# Minibinder against a Streptomyces GntR C-terminal domain-containing protein

Target sequence: MRSLFELRSCLEAQASQLAAVRGEPAVFAEFEDHFTRWHDLLRGPAVSDEQVSDYFALIRRFDEAVNKATDNSFLVDAMENLRVHVARVRRMAGHSQSRLEASASEHALIARAISRRDAALALHATHVHLHNSVEHFRHSWRPAERDAPEGQRTTTATETPR

Starting binder: HPEVAAILRLLDEAERLLHRDGPHNAEEIHDRLQTIFERLSALARELGPGQPDVAALLDKFERVVDDYVYMVFAFYDPHAF

Predicted structure:
């Protein structure tokens, strides 16, 4: 599985690099502004589930813009051929607002790199973002340092909300 | 210790499902790994994480989780963008 992710990661970083060469700077400057505003929002009080959904919708629009800006249908098709349409796993990884805040900062950097035609920064910032995303998901499986084993689920305590 | 053998069987089953058809079974594999995590954590607390059988199970659990995580990011949406 790691080798397949290594391939996927290379394709994604290359897409950002090509977008920095071929994309319209104004489009990506606008995305940088949107991600910067989300970063500022996510630094504040807890956001709603609807706001989290709106943030992921922004990411989807950004990905579409990057893929379009590559002007390389073979690259886009290669990435899509790896994709499976069952999307529930992302919700199961959990969202921490601190991770969403970091995600917004990472995306703003990628968008800025593309808007400034900095192909090297776009490539490296994308790799950093993908690494951080994988590490966040992996850490959801680590035992909490202070969790007592008696904090094991008791079926009677948690089976029914109210 | 019978819990060691039980957890090892659960890990082997999850790993086989992951390698056979992981992308279409991601939710089930997630649920299985969560159950294994809870039982393995309890066993490590009872016997100590340094006990040889427990340490071997912890190492195997980490490898299976790595395969699952990389499968998710390879096949679903590698942009947690």
């Amino acid at each position: 599985m790691r080798s397949l992710f290594e391939l996927r990661s290379c394709l994604e970083a290359q897409a950002s690099q090509l977008a920095a060469v071929r994309g319209e700077p104004a489009v990506f400057a606008e995305f940088e502004d949107h991600f910067t505003r989300w970063h500022d929002l996510l630094r504040g009080p807890a956001v709603s589930d609807e706001q989290v959904s709106d943030y992921f919708a922004l990411i989807r629009r950004f990905d579409e813009a990057v893929n379009k800006a590559t002007d390389n249908s073979f690259l886009v098709d290669a990435m899509e051929n790896l994709r499976v349409h069952v999307a529930r796993v992302r919700r199961m990884a959990g969202h921490s607002q601190s991770r969403l805040e970091a995600s917004a900062s990472e995306h703003a950097l990628i968008a800025r790199a593309i808007s400034r035609r900095d192909a090297a920064l776009a490539l490296h910032a994308t790799h950093v973002h993908l690494h951080n995303s994988v590490e966040h998901f992996r850490h959801s499986w680590r035992p909490a340092e202070r969790d007592a084993p008696e904090g094991q689920r008791t079926t009677t305590a948690t089976e029914t909300p109210r | 210790h019978p819990e060691v053998a039980a957890i090892l069987r659960l890990l082997d089953e999850a790993e086989r499902l992951l390698h056979r058809d992981g992308p279409h079974n991601a939710e089930e594999i997630h649920d299985r790994l969560q159950t294994i995590f809870e039982r393995l954590s309890a066993l490590a607390r009872e016997l100590g994480p340094g006990q040889p059988d427990v340490a071997a199970l912890l190492d195997k659990f980490e490898r299976v989780v790595d395969d699952y995580v990389y499968m998710v990011f390879a096949f679903y949406d590698p942009h947690a963008f």

All structures and binding outcomes here were computed, and none was measured.

## Helix 3 and the C-terminal loop

The first variant combined F75H and A80E. F75, at the end of binder helix 3, lay against target L4 and V84, while A80 in the following loop had no stable partner. Predicted affinity was higher, and this became the parent. H75 kept those contacts and added a hydrogen bond to the backbone of target L82. E80 reached target F56 and formed salt bridges with R60 and R90. Either new polar pairing could explain the gain.

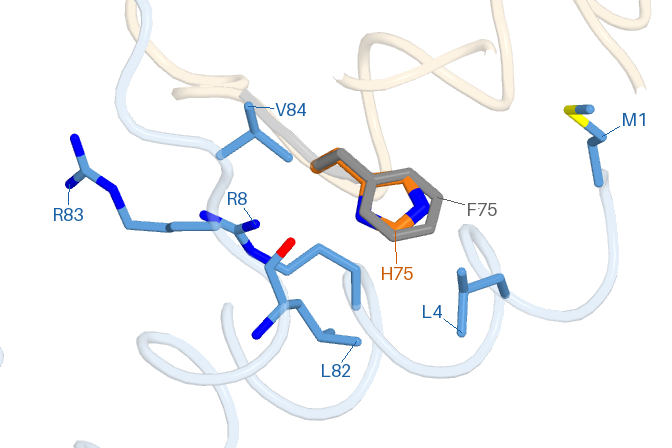
F75H near target L4, L82 and V84, with the old side chain gray, the new one orange and target residues blue. Dashes in these pictures mark polar contacts in a single prediction; the description keeps to bonds found in a majority of the models.

Y68K replaced a helix 3 ring resting on target F137 and W141, and D77S changed a loop residue that only grazed target R8 and R83. The variant came out far behind in the prediction, with no reliable binding pose. Putting a charge against an aromatic patch is a plausible cause, though the serine may have contributed.

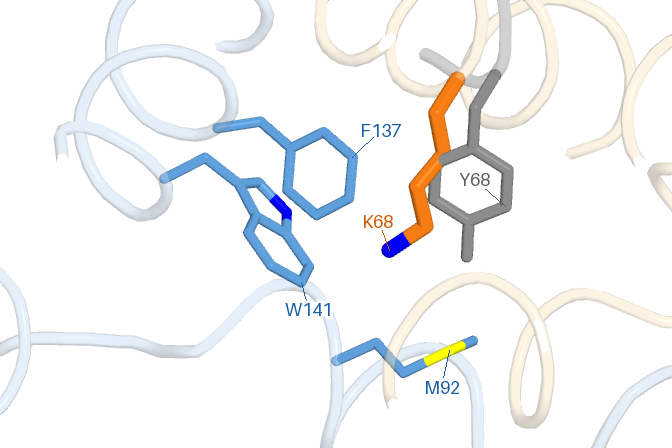
Y68K beside target M92, F137 and W141.

Next came H30Y and A74L. H30 in helix 2 touched target M92, F137 and W141, and A74 in helix 3 sat against target L4 and F5. Predicted affinity was lower. Y30 no longer reached F137, L74 traded F5 for target L82, and binder H75 lost L4. The larger side chains may have disturbed a close fit.

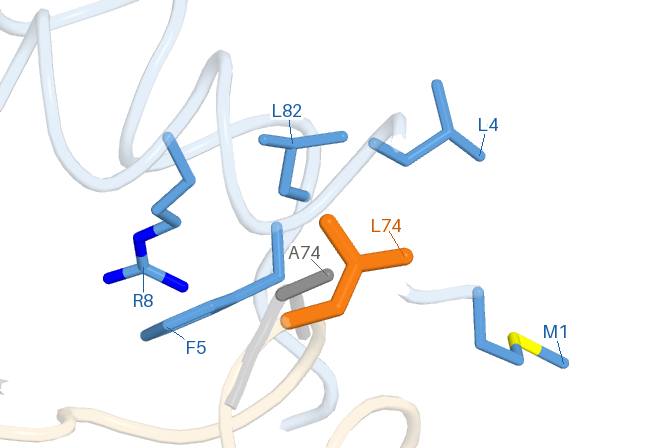
A74L among target L4, F5, R8 and L82.

Y70M and F81K each removed a ring. Y70 in helix 3 covered target M1, R2, F5 and V134 and hydrogen-bonded to R2 and R138; the terminal F81 touched target V89, S133 and F137. The pair fell behind the parent in the prediction. The pose shifted, M70 kept the packing without the hydrogen bonds, and K81 merely brushed target R90. Either loss could have loosened the interface.

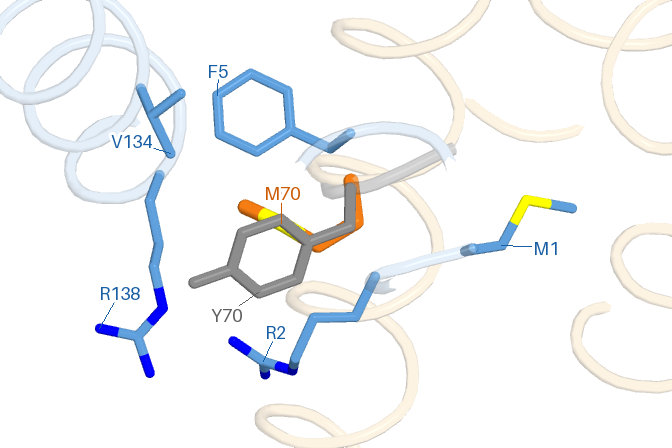
Y70M with target M1, R2, F5, V134 and R138.

## Helix 2 and the target's W141–R146 segment

F37Q altered a helix 2 residue lying along target W141, R142 and P143. It came with F73M in helix 3, where the ring sat among target F5, S133, V134 and F137. Predicted affinity was much higher, and both mutations were carried forward. Q37 hydrogen-bonded to the W141 backbone, M73 kept the ring's partners, and binder P78 gained a backbone hydrogen bond to S133. Glutamine may satisfy exposed backbone, while flexible methionine may let the nearby loop settle.

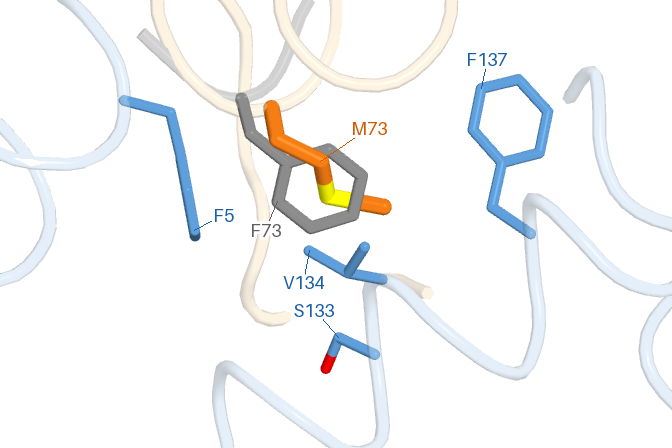
F73M among target F5, S133, V134 and F137.

R45Y changed a helix 2 arginine that formed a salt bridge with target E145, and A74L again enlarged the alanine beside target L4 and F5. This variant came out far behind in the prediction. Y45 found no lasting partner. As before, L74 moved from F5 toward target L82 and binder H75 lost L4. That repetition suggested crowding at position 74, possibly compounded by the lost salt bridge.

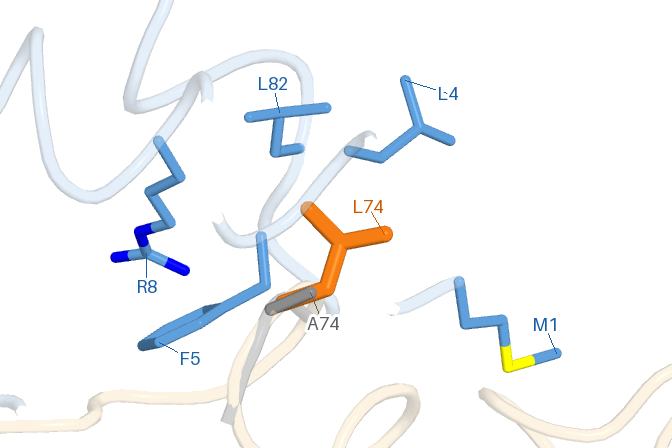
A74L next to target L4, F5, R8 and L82.

A26T and Q37H both lay in helix 2, where A26 touched target M92 and Q37 bonded to the target's W141 backbone. Predicted affinity dropped. T26 touched target V89 instead, and H37 leaned on target P143 without the hydrogen bond. Like the original phenylalanine, histidine seemed unable to supply glutamine's backbone contact, although its effect was not isolated.

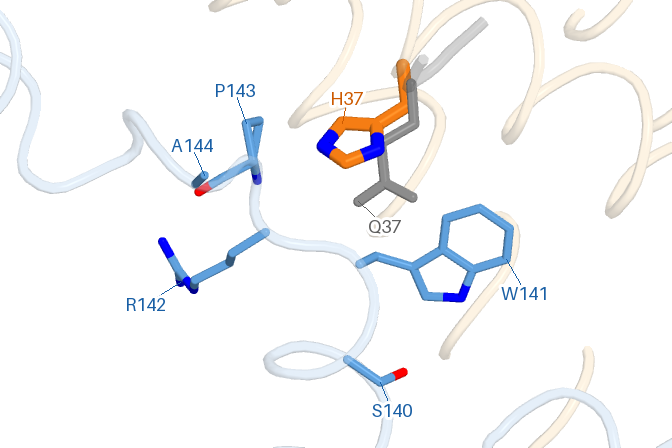
Q37H along target S140 to A144.

A44L enlarged a helix 2 residue with no consistent target contact, and D77N neutralized a loop aspartate close to target D63. The variant came out ahead in the prediction and became the parent. L44 reached target P143 and E145, and N77 hydrogen-bonded to D63. Added packing and relief of charge repulsion are both plausible reasons. The earlier serine had also removed this charge, but any benefit could have been hidden by Y68K.

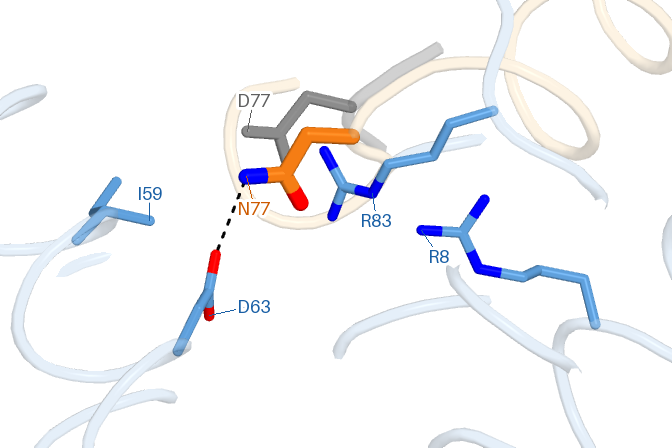
D77N near target R8, I59, D63 and R83.

L44I and R45Q followed. L44 rested on target P143 and E145, while R45 now only skimmed target A144 to R146. Predicted affinity was about the same, so the parent was kept. I44 retained P143 and Q45 touched R146, suggesting that this edge tolerates modest changes.

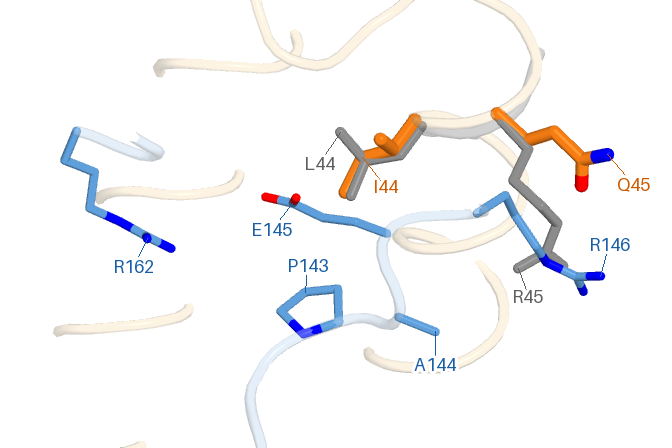
L44I and R45Q beside target P143 to R146.

## Around the target's F5, R8 and F137

V69Y enlarged a helix 3 residue touching target F137 and R138. P78E replaced a loop proline that contacted target R8 and L130 and made a backbone hydrogen bond to S133. Predicted affinity was much lower. Y69 hydrogen-bonded to target W141 and E78 to target H129, but the proline's contacts disappeared, and binder H30 and Y68 both lost F137. The new bonds probably did not repay the disrupted packing.

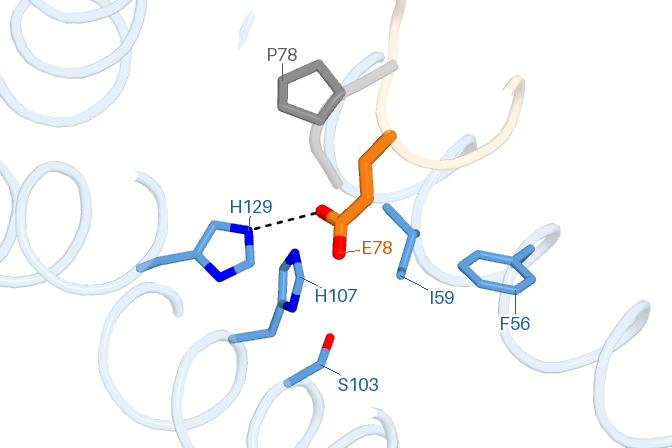
P78E near target F56, I59 and H129, with the old binder laid onto the new pose.

Q34E charged a helix 2 residue against target W141, while M73F restored the ring among target F5, S133, V134 and F137. The prediction put this variant behind. Both residues kept their partners, but binder P78 lost the hydrogen bond to S133 that had appeared with M73. This fitted the idea that methionine accommodates the loop better, without excluding a cost from E34.

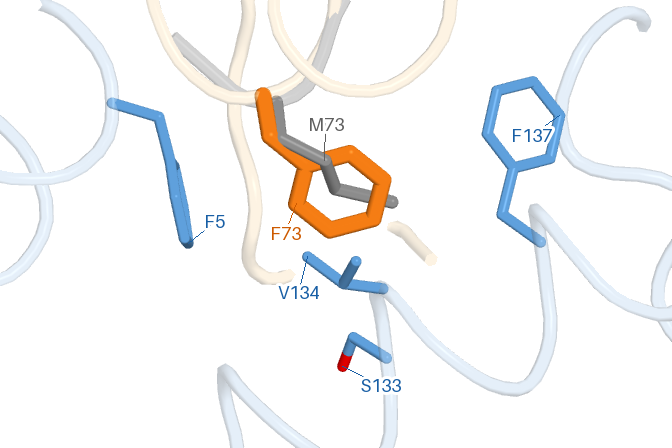
M73F surrounded by target F5, S133, V134 and F137.

H75N and P78S changed both sides of the junction between helix 3 and the loop. H75 touched target L4 and bonded to the L82 and V84 backbones; P78 met target R8, L130 and S133. Predicted affinity fell sharply. N75 retained only packing with V84, and S78 made just glancing contacts. Both replacements of P78 accompanied large losses, so its rigid ring may hold the loop in shape, though neither was tested alone.

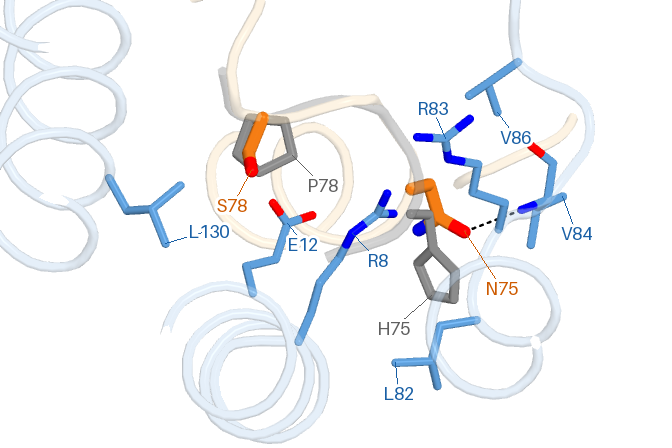
H75N and P78S with target R8, L82, V84 and L130.

Q34N shortened the side chain on target W141, and E80M removed the loop glutamate that touched target F56 and paired with R60. This variant had lower predicted affinity. N34 still met W141, and M80 lay against target F56, I59 and R90. The extra hydrophobic contact may have been a poor exchange for the salt bridge.

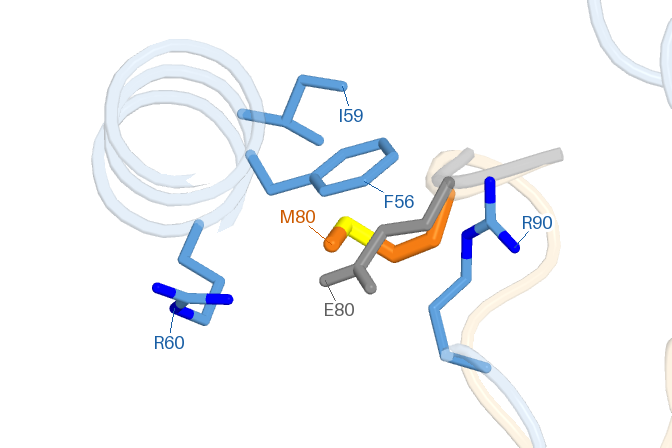
E80M among target F56, I59, R60 and R90.

M73R and A74R put arginines in helix 3, where M73 met target F5, V134 and F137 and A74 met target L4 and F5. The variant came out far behind in the prediction and could not be placed on the target with confidence. Long, charged side chains probably suit neither this hydrophobic surface nor the nearby target R8.

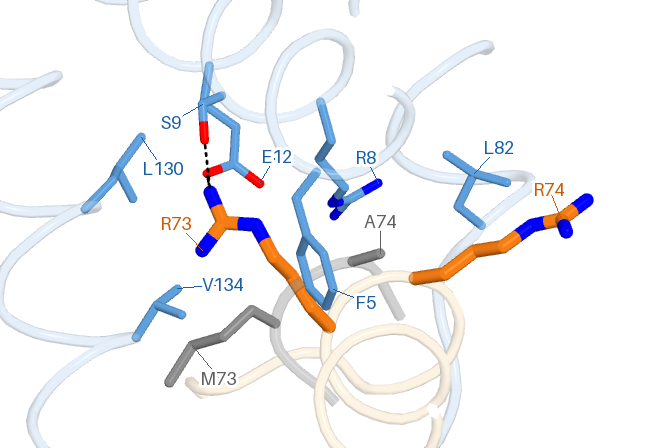
M73R and A74R near target F5, R8, L82 and V134.

## The target's R138 and the V86–R99 region

D66T removed a helix 3 salt bridge to target R138. Y76G removed the loop side chain lying on target V86 and V89. Predicted affinity was higher, making this the new parent. T66 rested against R138, binder E62 took over the salt bridge, and G76 kept the backbone hydrogen bond to target R8. Glycine may ease the turn out of the helix, but the contacts alone did not explain the gain.

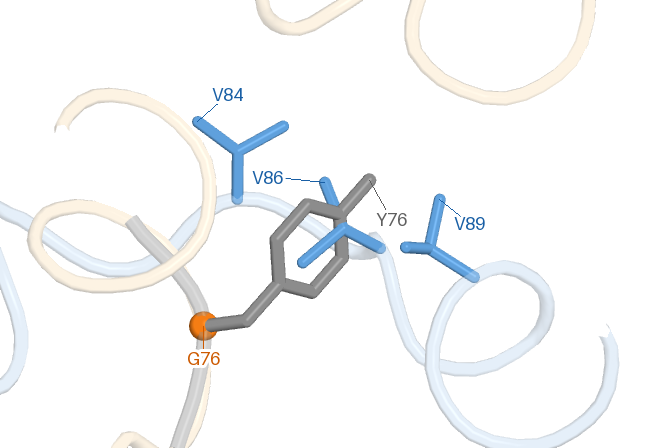
Y76G beside target V84, V86 and V89.

R45M changed the helix 2 residue touching target E145 and R146. F81L changed the terminal ring, which now lay against target R90 and F137, with a backbone hydrogen bond to R99. The prediction left this variant far behind, without a dependable pose. Since position 45 had tolerated glutamine, the missing ring was a reasonable suspect, though R45Y had also accompanied a large loss.

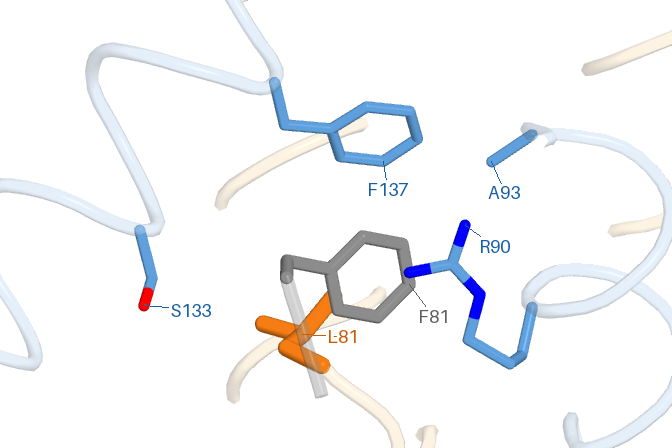
F81L near target R90 and F137, with the variant laid onto the earlier design's pose.

F81L was also paired with Q34E, again changing the ring by target R90 and F137 and the glutamine on target W141. Predicted affinity was much lower. Both new residues kept those partners and L81 added target H95, but binder H30 lost target A93 and F137, and binder E27 lost target M92. Every replacement of F81 came with a predicted loss, suggesting that its ring supports the surrounding fit, although each had a second mutation.

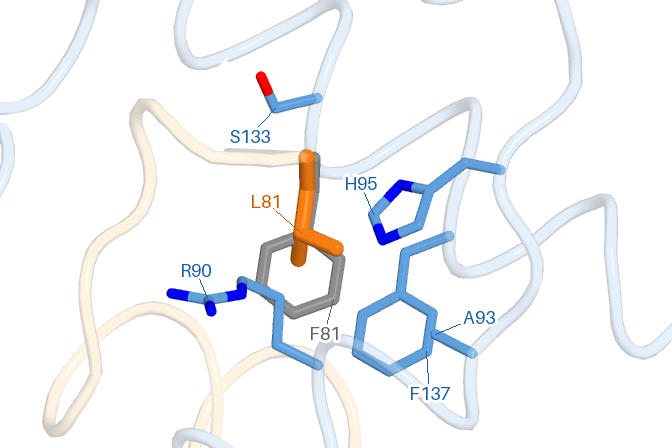
F81L among target R90, A93, H95 and F137.

## What the target wants from a binder

The best design carried F37Q, A44L, D66T, F73M, F75H, Y76G, D77N and A80E. Its modelled interface was confident, and it came out far ahead of the start in the prediction.

Final binder: HPEVAAILRLLDEAERLLHRDGPHNAEEIHDRLQTIQERLSALLRELGPGQPDVAALLDKFERVVTDYVYMVMAHGNPHEF

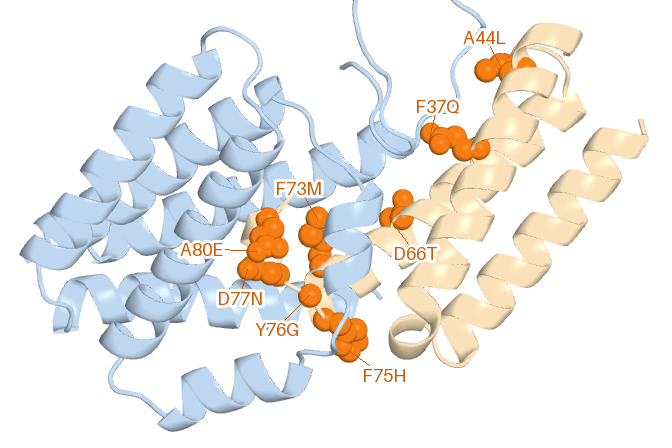
The final complex, with the target pale blue, the binder pale orange and side chains that differ from the start as orange spheres.

Because mutations came in pairs, preferences at single positions remain inferences. The predictions favored a largely hydrophobic helix 3 face against target F5, V134, F137 and W141: aromatic Y68 and Y70, compact V69, flexible M73 and small A74. On helix 2, they favored H30 between target M92 and W141, Q37 bonding to the target backbone, and leucine or isoleucine at 44 against target P143.

At the binder's C-terminal end, they favored H75 bonding to the target's L82 and V84 backbones, neutral N77 opposite target D63, rigid P78, acidic E80 toward target R60, and aromatic F81 by target R90 and F137. The tyrosine at binder position 76 was dispensable, as was the aspartate at 66 with binder E62 available to pair with target R138.

The predictions argued against positive charges at binder positions 68, 73 and 74, bulk at 69 or 74, and replacing P78 or F81.